# Side-chain swaps in a minibinder against a SWIM-type domain-containing protein

An arginine on a target loop stands beside a patch of phenylalanine, leucine and valine, offering both a charged tip and a long aliphatic stem. This site belongs to a SWIM-type domain-containing protein from Microgastrinae, and a 64-residue minibinder is modelled against it. All structures and binding outcomes here are computer predictions, and none is measured.

Target sequence: MNSIPGTSGSNQTVDSLIVKQKGISRHVLNKLAKDFKKEQKFTDLSLVSLYSAFGDVFDRALSLYESSKISKIIAVDPNAQGVWKEINSSRWLLEVQGLSGEAYIIFPNVNYCPCAAFKYQVLRDQSDQTCKHVLAAWLASLDPSKVTEKHITREQFKNLLLYQVSEK

Starting binder: VSESEFGGLNLETVKAIAASLAARLAEIPPDNRDELTVDLRIRYGVVSTVADDLQEFEEEEAQQ

The two are predicted to dock like this:
């Protein structure tokens, strides 16, 4: 197997590792996101497309989103808070809480979640394109009205990233 | 503070972990669906994403 980095961008490596298992069609989600931003709601056609593509997973994702179980984690600099927030606007994480209180950190634009549904239905069985947590995070990126912002320091954000690598 | 609490993890060690996982995955056929392989792919996805994010934070710090 040759080099893993592809020619189409920095995110190709993650999608390449699961390409045989069929990831989410980013083109479809990007189109629906564009339509949502234009209409400020999901049209009936967009809803049909979402239910056709994701089935019950979309219904569960919508329920999670509407229950206010999603937080957007943003790094800020206390000494230059306005400037830091403005500079770092492309760096955030989403925290999605399950019904039992467990929390999943979702990276924007990455089709990955450590939950059992992603492990078994997406990666092993390839019967689903994604899990409800990833899709709920995508909904939160379109309409943050039910999302709580959590501001943490740059150092805390880096520690959160390192925690995702550490064995728990 | 943070590096010692996580067993010396930093950008360099995270990149090394990612490279090690990639090397292990390179020896496995892409259509292998064993649970251990699935777990390895999941871990590689997380580690490589963390490395990318840490790299961008450190590059931003170097710009300040």
């Amino acid at each position: 197997m040759n080099s893993i980095p592809g020619t189409s961008g920095s995110n190709q490596t993650v999608d390449s590792l699961i390409v045989k298992q069929k990831g989410i069609s980013r083109h479809v989600l990007n189109k629906l996101a564009k339509d949502f931003k234009k209409e400020q709601k999901f049209t009936d056609l967009s809803l049909v497309s979402l239910y056709s593509a994701f089935g019950d997973v979309f219904d569960r994702a919508l329920s999670l989103y509407e229950s206010s179980k999603i937080s957007k984690i943003i790094a800020v600099d206390p000494n230059a808070q306005g400037v830091w927030k403005e500079i770092n606007s492309s760096r955030w994480l989403l925290e999605v809480q399950g019904l039992s209180g467990e929390a999943y950190i979702i990276f924007p634009n990455v089709n990955y979640c450590p939950c059992a549904a992603f492990k078994y239905q997406v990666l092993r069985d390839q019967s689903d394109q994604t899990c409800k947590h990833v899709l709920a995070a995508w909904l939160a990126s379109l309409d943050p009205s039910k999302v709580t912002e959590k501001h943490i320091t740059r150092e805390q954000f880096k520690n959160l990233l390192l925690y995702q690598v550490s064995e728990k | 503070v943070s590096e010692s609490e996580f067993g010396g993890l930093n950008l360099e060690t995270v990149k090394a972990i990612a490279a090690s996982l990639a090397a292990r995955l390179a020896e496995i056929p892409p259509d292998n669906r064993d649970e251990l392989t699935v777990d390895l792919r999941i871990r590689y996805g997380v580690v490589s994403t963390v490395a990318d994010d840490l790299q961008e934070f450190e590059e931003e710090e170097a710009q300040q």

The arginine is target R91. The binder's second helix runs past it, reaching from target L123 across F107, L161 and V165 to R154 and K158. Each mutant is compared with the parent sequence, meaning the best design up to that point.

## 1. S2H

With S2H present, the binder's predicted hold on the target stays about the same. Neither serine nor histidine keeps a lasting target contact from this loop position near the N-terminus. Binder F57 loses touch with target L161 at no evident cost, and the swap is not kept.

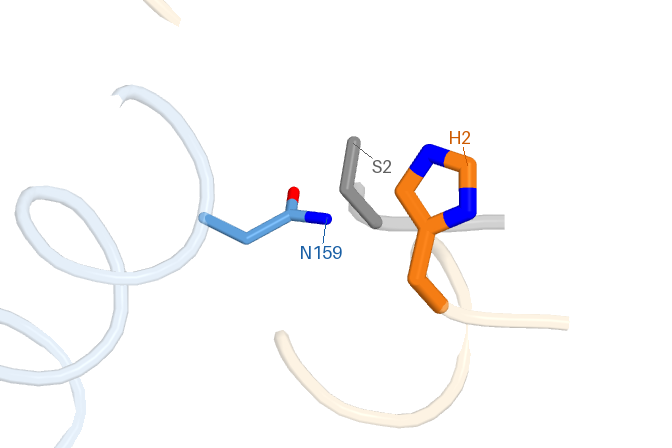
S2H near target N159, with the old binder laid onto the new pose, the old side chain gray, the new one orange and the target blue. Here and below, any dashes link polar atoms that lie close in one sampled model; the text counts only contacts that most of the models share.

## 2. A22Q

For the A22Q mutant, computed binding is on a par with the parent sequence. Position 22 lies in the binder's first helix, where alanine has no stable target partner and the longer, polar glutamine finds none either. Alanine stays.

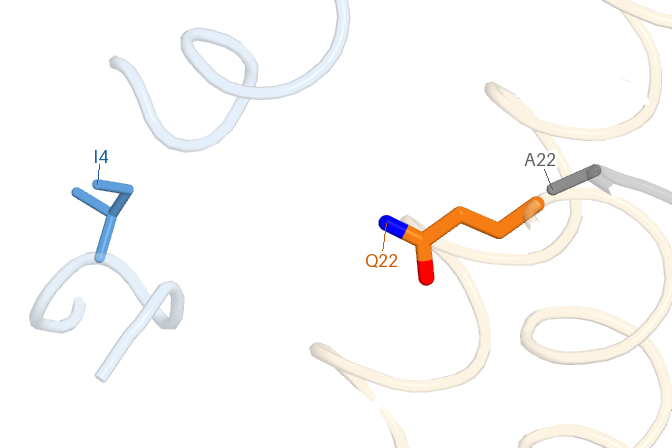
A22Q, shown with target I4.

## 3. V50L

V50L is predicted to make a far looser binder than the parent sequence. Valine, midway along the second helix, nestles against target F107, L161 and V165, whereas the leucine mutant cannot be placed reliably on the target. Leucine is also hydrophobic, so its extra carbon or different branching is the probable difficulty. The swap is dropped.

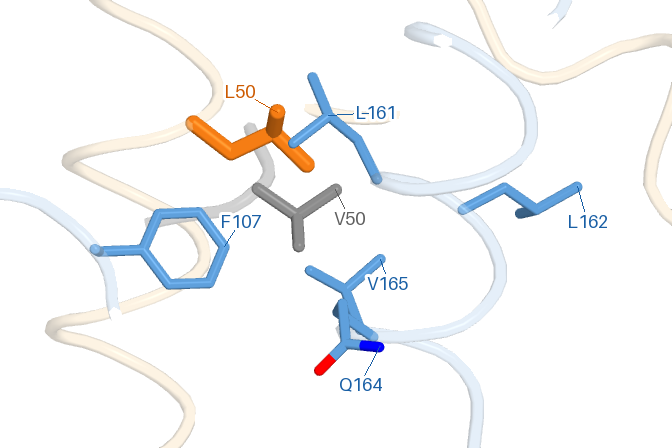
V50L among target F107, L161, L162, Q164 and V165.

## 4. P30E

With P30E in place, the modelled grip on the target is essentially unchanged. Trading a rigid proline for a charged glutamate could alter this binder loop, but neither residue engages the target consistently. The parent sequence stands.

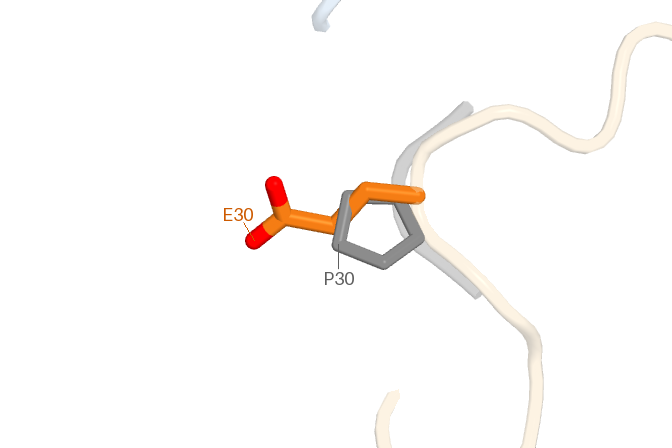
P30E, with the old binder laid onto the new pose and no target residue near enough to draw.

## 5. F57Y

Predicted binding for the F57Y mutant shows a large loss relative to the parent sequence. Late in the second helix, phenylalanine lies among target A75, N88, R91, R154, F157, K158 and L161. Tyrosine adds only a hydroxyl, yet no dependable bound arrangement emerges. That group may lack room or a hydrogen-bond partner in the pocket. Phenylalanine stays.

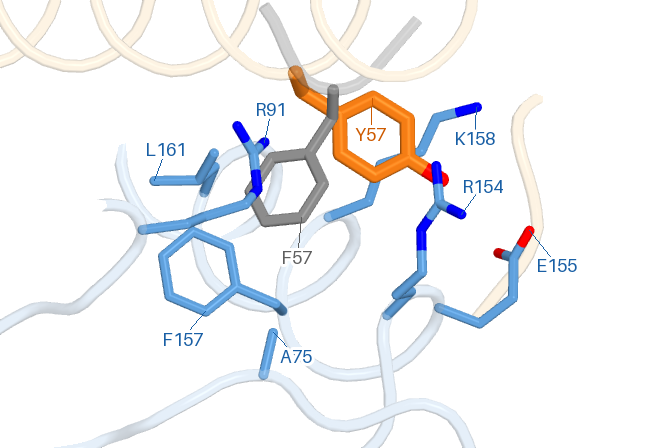
F57Y with target A75, R91, R154, F157, K158 and L161.

## 6. V38D/I42Q

V38D/I42Q is expected to make the binder looser than the parent sequence. In the second helix, V38 rests on target L123, and I42 on target Y112 and L123. After the swaps, D38 hydrogen-bonds to target Q126 and Q42 meets target F118, while binder E61 comes close to the like-charged target E155. The polar pair probably fails to repay the lost hydrophobic cover, though neither swap can be blamed alone. Both are discarded.

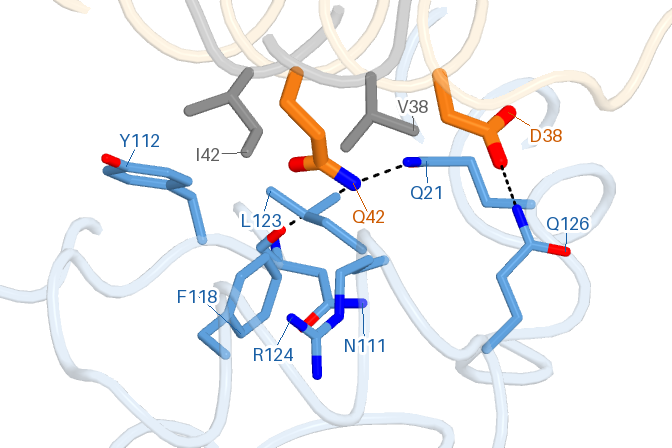
V38D/I42Q with target Y112, F118, L123, R124 and Q126.

## 7. V46F/S48F

When V46F/S48F is present, the predicted hold loosens sharply. Both positions are in the second helix. V46 touches target Y112 and Q164, and F46 adds target F107 and V110, while position 48 has no regular partner before or after. The binder also shifts, parting its V38, V47 and F57 from target L123, V165 and L161, respectively. Added bulk may lever the helix out of place, but the swaps are not tested separately. Neither is kept.

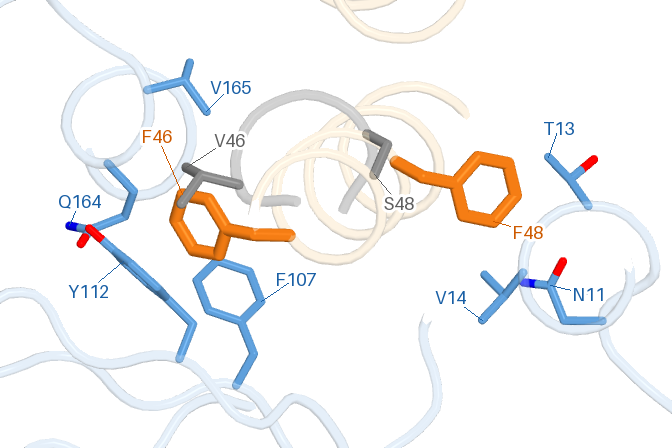
V46F/S48F with target residues including F107, Y112, Q164 and V165.

## 8. R33L/E35L

For R33L/E35L, the computed result is a loss of binding relative to the parent sequence. Binder loop residue R33 grazes target R124 and Q126, and L33 grazes only Q126. In the second helix, L35 leans on target R124, which E35 only brushes. These contacts do not explain the loss, although removing an acid near an arginine could contribute. The pair is dropped.

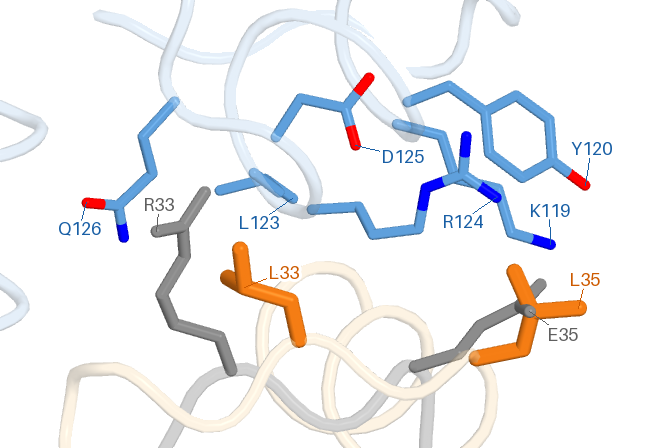
R33L/E35L with target L123, R124, D125 and Q126.

## 9. D39L

D39L is predicted to make a tighter binder than the parent sequence. Aspartate in the second helix forms a salt bridge with target K119, which leucine gives up to lie against target L123. Covering that nonpolar side chain is plausibly worth more than an ion pair competing with water.

Elsewhere, binder I42 leaves target L123, binder R43 hydrogen-bonds to the backbone of target E167, and binder V46 and F57 reach target F107 and I87, respectively. D39L enters the parent sequence.

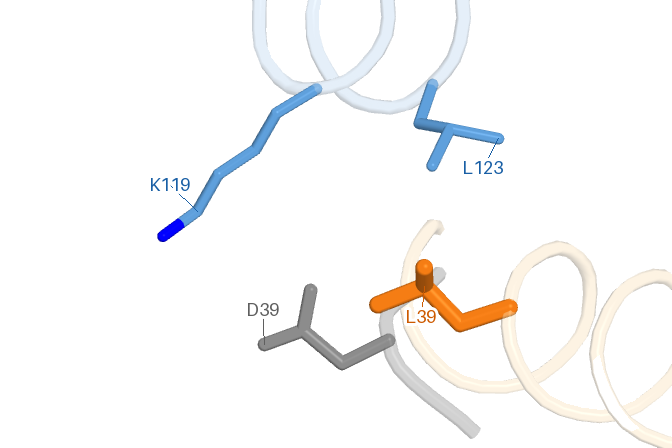
D39L with target K119 and L123.

## 10. V50R

With V50R present, the binder's hold is expected to loosen greatly. Valine's seat on target F107, L161 and V165 is hydrophobic, and the arginine mutant yields no trustworthy bound structure. Burying a charge is costly, but since leucine also fares badly, limited space is the simpler shared explanation. Valine stays.

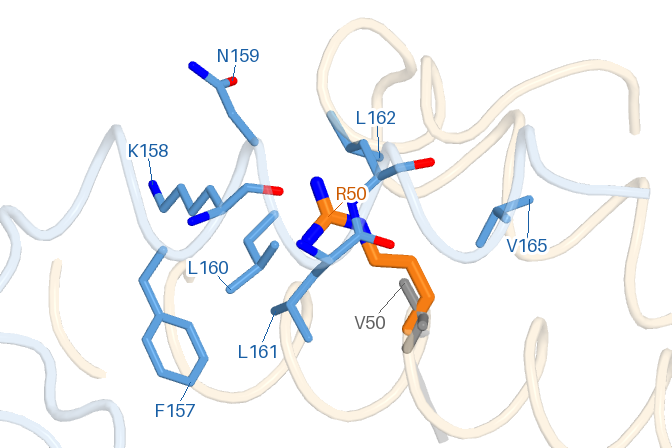
V50R laid onto the earlier design's pose, with target F157, K158, L161, L162 and V165.

## 11. F57L

Modelled binding of the F57L mutant is level with the parent sequence. Leucine retains the ring's contacts with target I87, F157 and K158, loses A75, N88 and L161, and adds R91. Its backbone hydrogen-bonds to target R154, while binder R43 loses its bond to target E167. The pocket apparently accepts a nonpolar side chain without a ring, but with no gain the swap is not adopted.

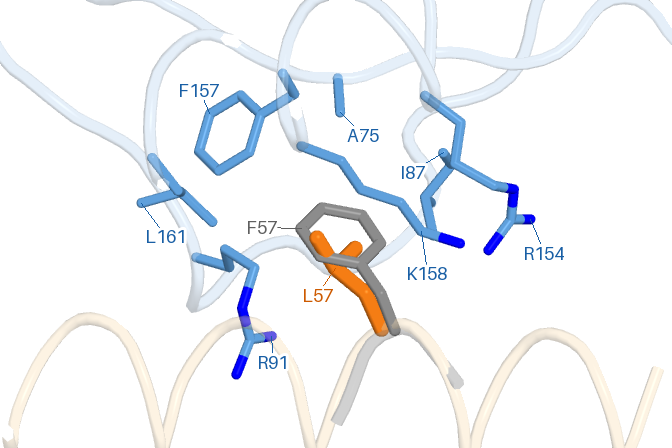
F57L with target A75, I87, R91, R154, F157, K158 and L161.

## 12. G45E

G45E makes the binder tighter than the parent sequence in the prediction. Glycine in the second helix scarcely reaches target V110, whereas glutamate settles against it. No salt bridge appears, so the benefit may come from the side chain's methylene groups, or from replacing a flexible glycine with a better helix former. G45E is carried forward with D39L.

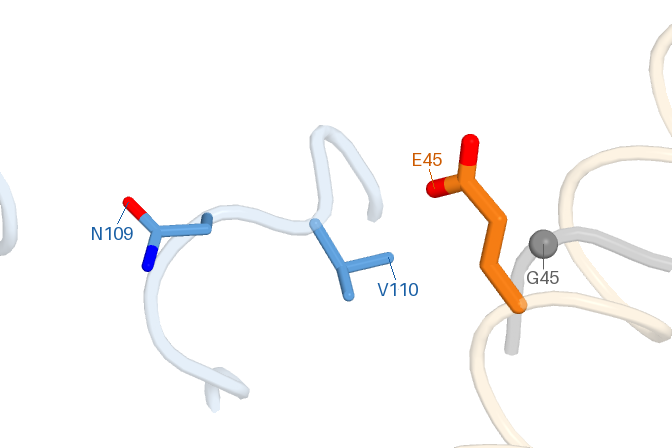
G45E beside target N109 and V110.

## 13. F57I

With F57I in place, the computed hold on the target stays about level. In the current parent sequence, phenylalanine contacts target A75, R154, F157 and K158. Isoleucine exchanges A75 for target R91 and keeps the rest. As with leucine, nonpolar character seems to matter more here than exact shape. Phenylalanine is retained.

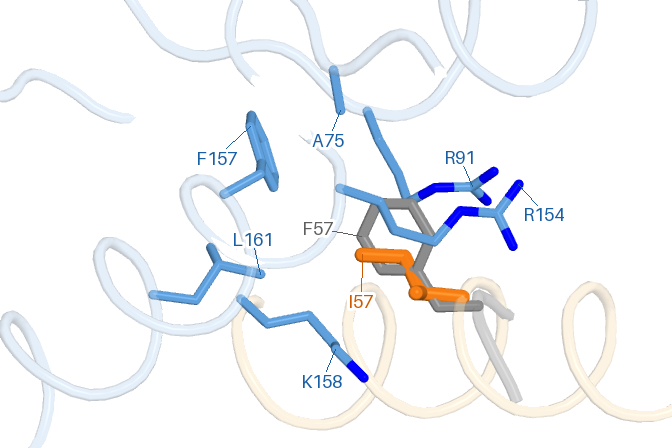
F57I with target A75, R91, R154, F157, K158 and L161.

## 14. V46I/D53M

Predicted binding for V46I/D53M shows a gain over the parent sequence. In the second helix, V46 touches target F107, and the slightly larger isoleucine also reaches target Y112. D53, salt-bridged to target R91 in the starting design, merely rests against it in this parent. Methionine keeps that contact and extends to target L161, and binder E60 gains a salt bridge with target R154.

Both swaps plausibly improve the hydrophobic fit, with methionine suiting the arginine's stem, but their contributions cannot be separated. Both join the parent sequence.

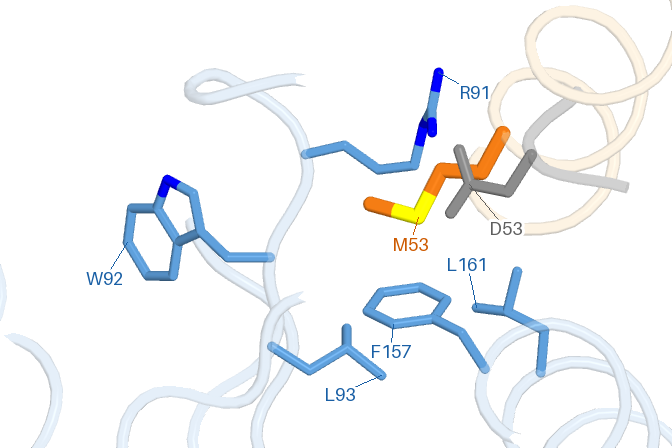
D53M with target R91, W92, L93, F157 and L161.

## 15. A22I

A22I is predicted to leave the binder neither tighter nor looser than the parent sequence. Like alanine and glutamine, isoleucine forms no persistent target contact from this first-helix position, which probably explains the indifference. The swap is not kept.

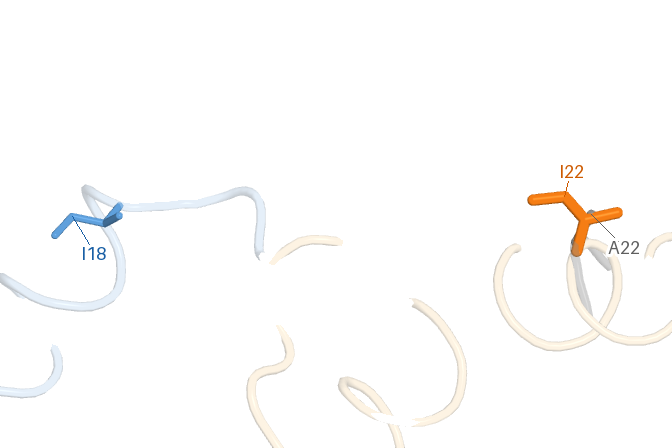
A22I, shown with target I18.

## 16. Q64M

With Q64M present, the expected hold on the target is much the same. The binder's C-terminal glutamine skims target R154, and methionine skims target D77 as well. Binder R33 gains a hydrogen bond to the backbone of target K20 without evident benefit. The parent sequence stands.

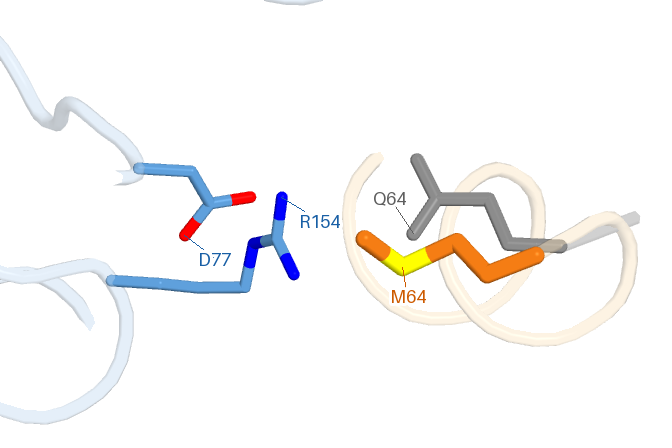
Q64M with target D77 and R154.

## The resulting design

The best design is mutant 14, which carries D39L/G45E/V46I/D53M. It is predicted to bind far better than the starting design, and its interface is modelled with confidence.

Final binder: VSESEFGGLNLETVKAIAASLAARLAEIPPDNRDELTVLLRIRYEIVSTVADMLQEFEEEEAQQ

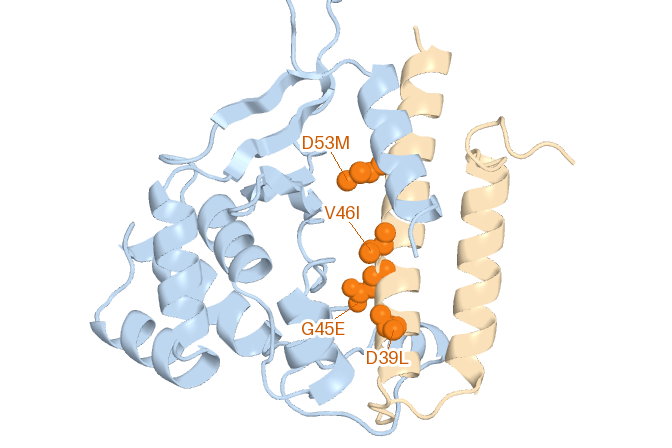
The whole final complex, with the target pale blue, the binder pale orange and the side chains that differ from the start as orange spheres.

## What this target wants from a binder

The predictions favor a helix with a closely fitted hydrophobic face. At its center, binder position 50 does best as a compact valine against target F107, L161 and V165. Binder position 57, beside target F157 and K158, accepts phenylalanine, leucine or isoleucine about equally.

Around these, the predictions favor leucine at binder 39 on target L123, and glutamate over glycine at binder 45 on target V110. Isoleucine at 46 and methionine at 53 are favored as a pair, the former meeting target F107 and Y112 and the latter target R91 and L161. Binder E56, E60 and E61 form salt bridges with the basic patch of target R91, R154 and K158, though no swap tests them.

The predictions argue against leucine or arginine at binder 50 and tyrosine at 57. They also disfavor, as pairs, polar residues at 38 and 42, phenylalanines at 46 and 48, and leucines at 33 and 35. The swaps tried at binder 2, 22, 30 and 64 make little difference, and every predicted gain comes from the target-facing side of the second helix.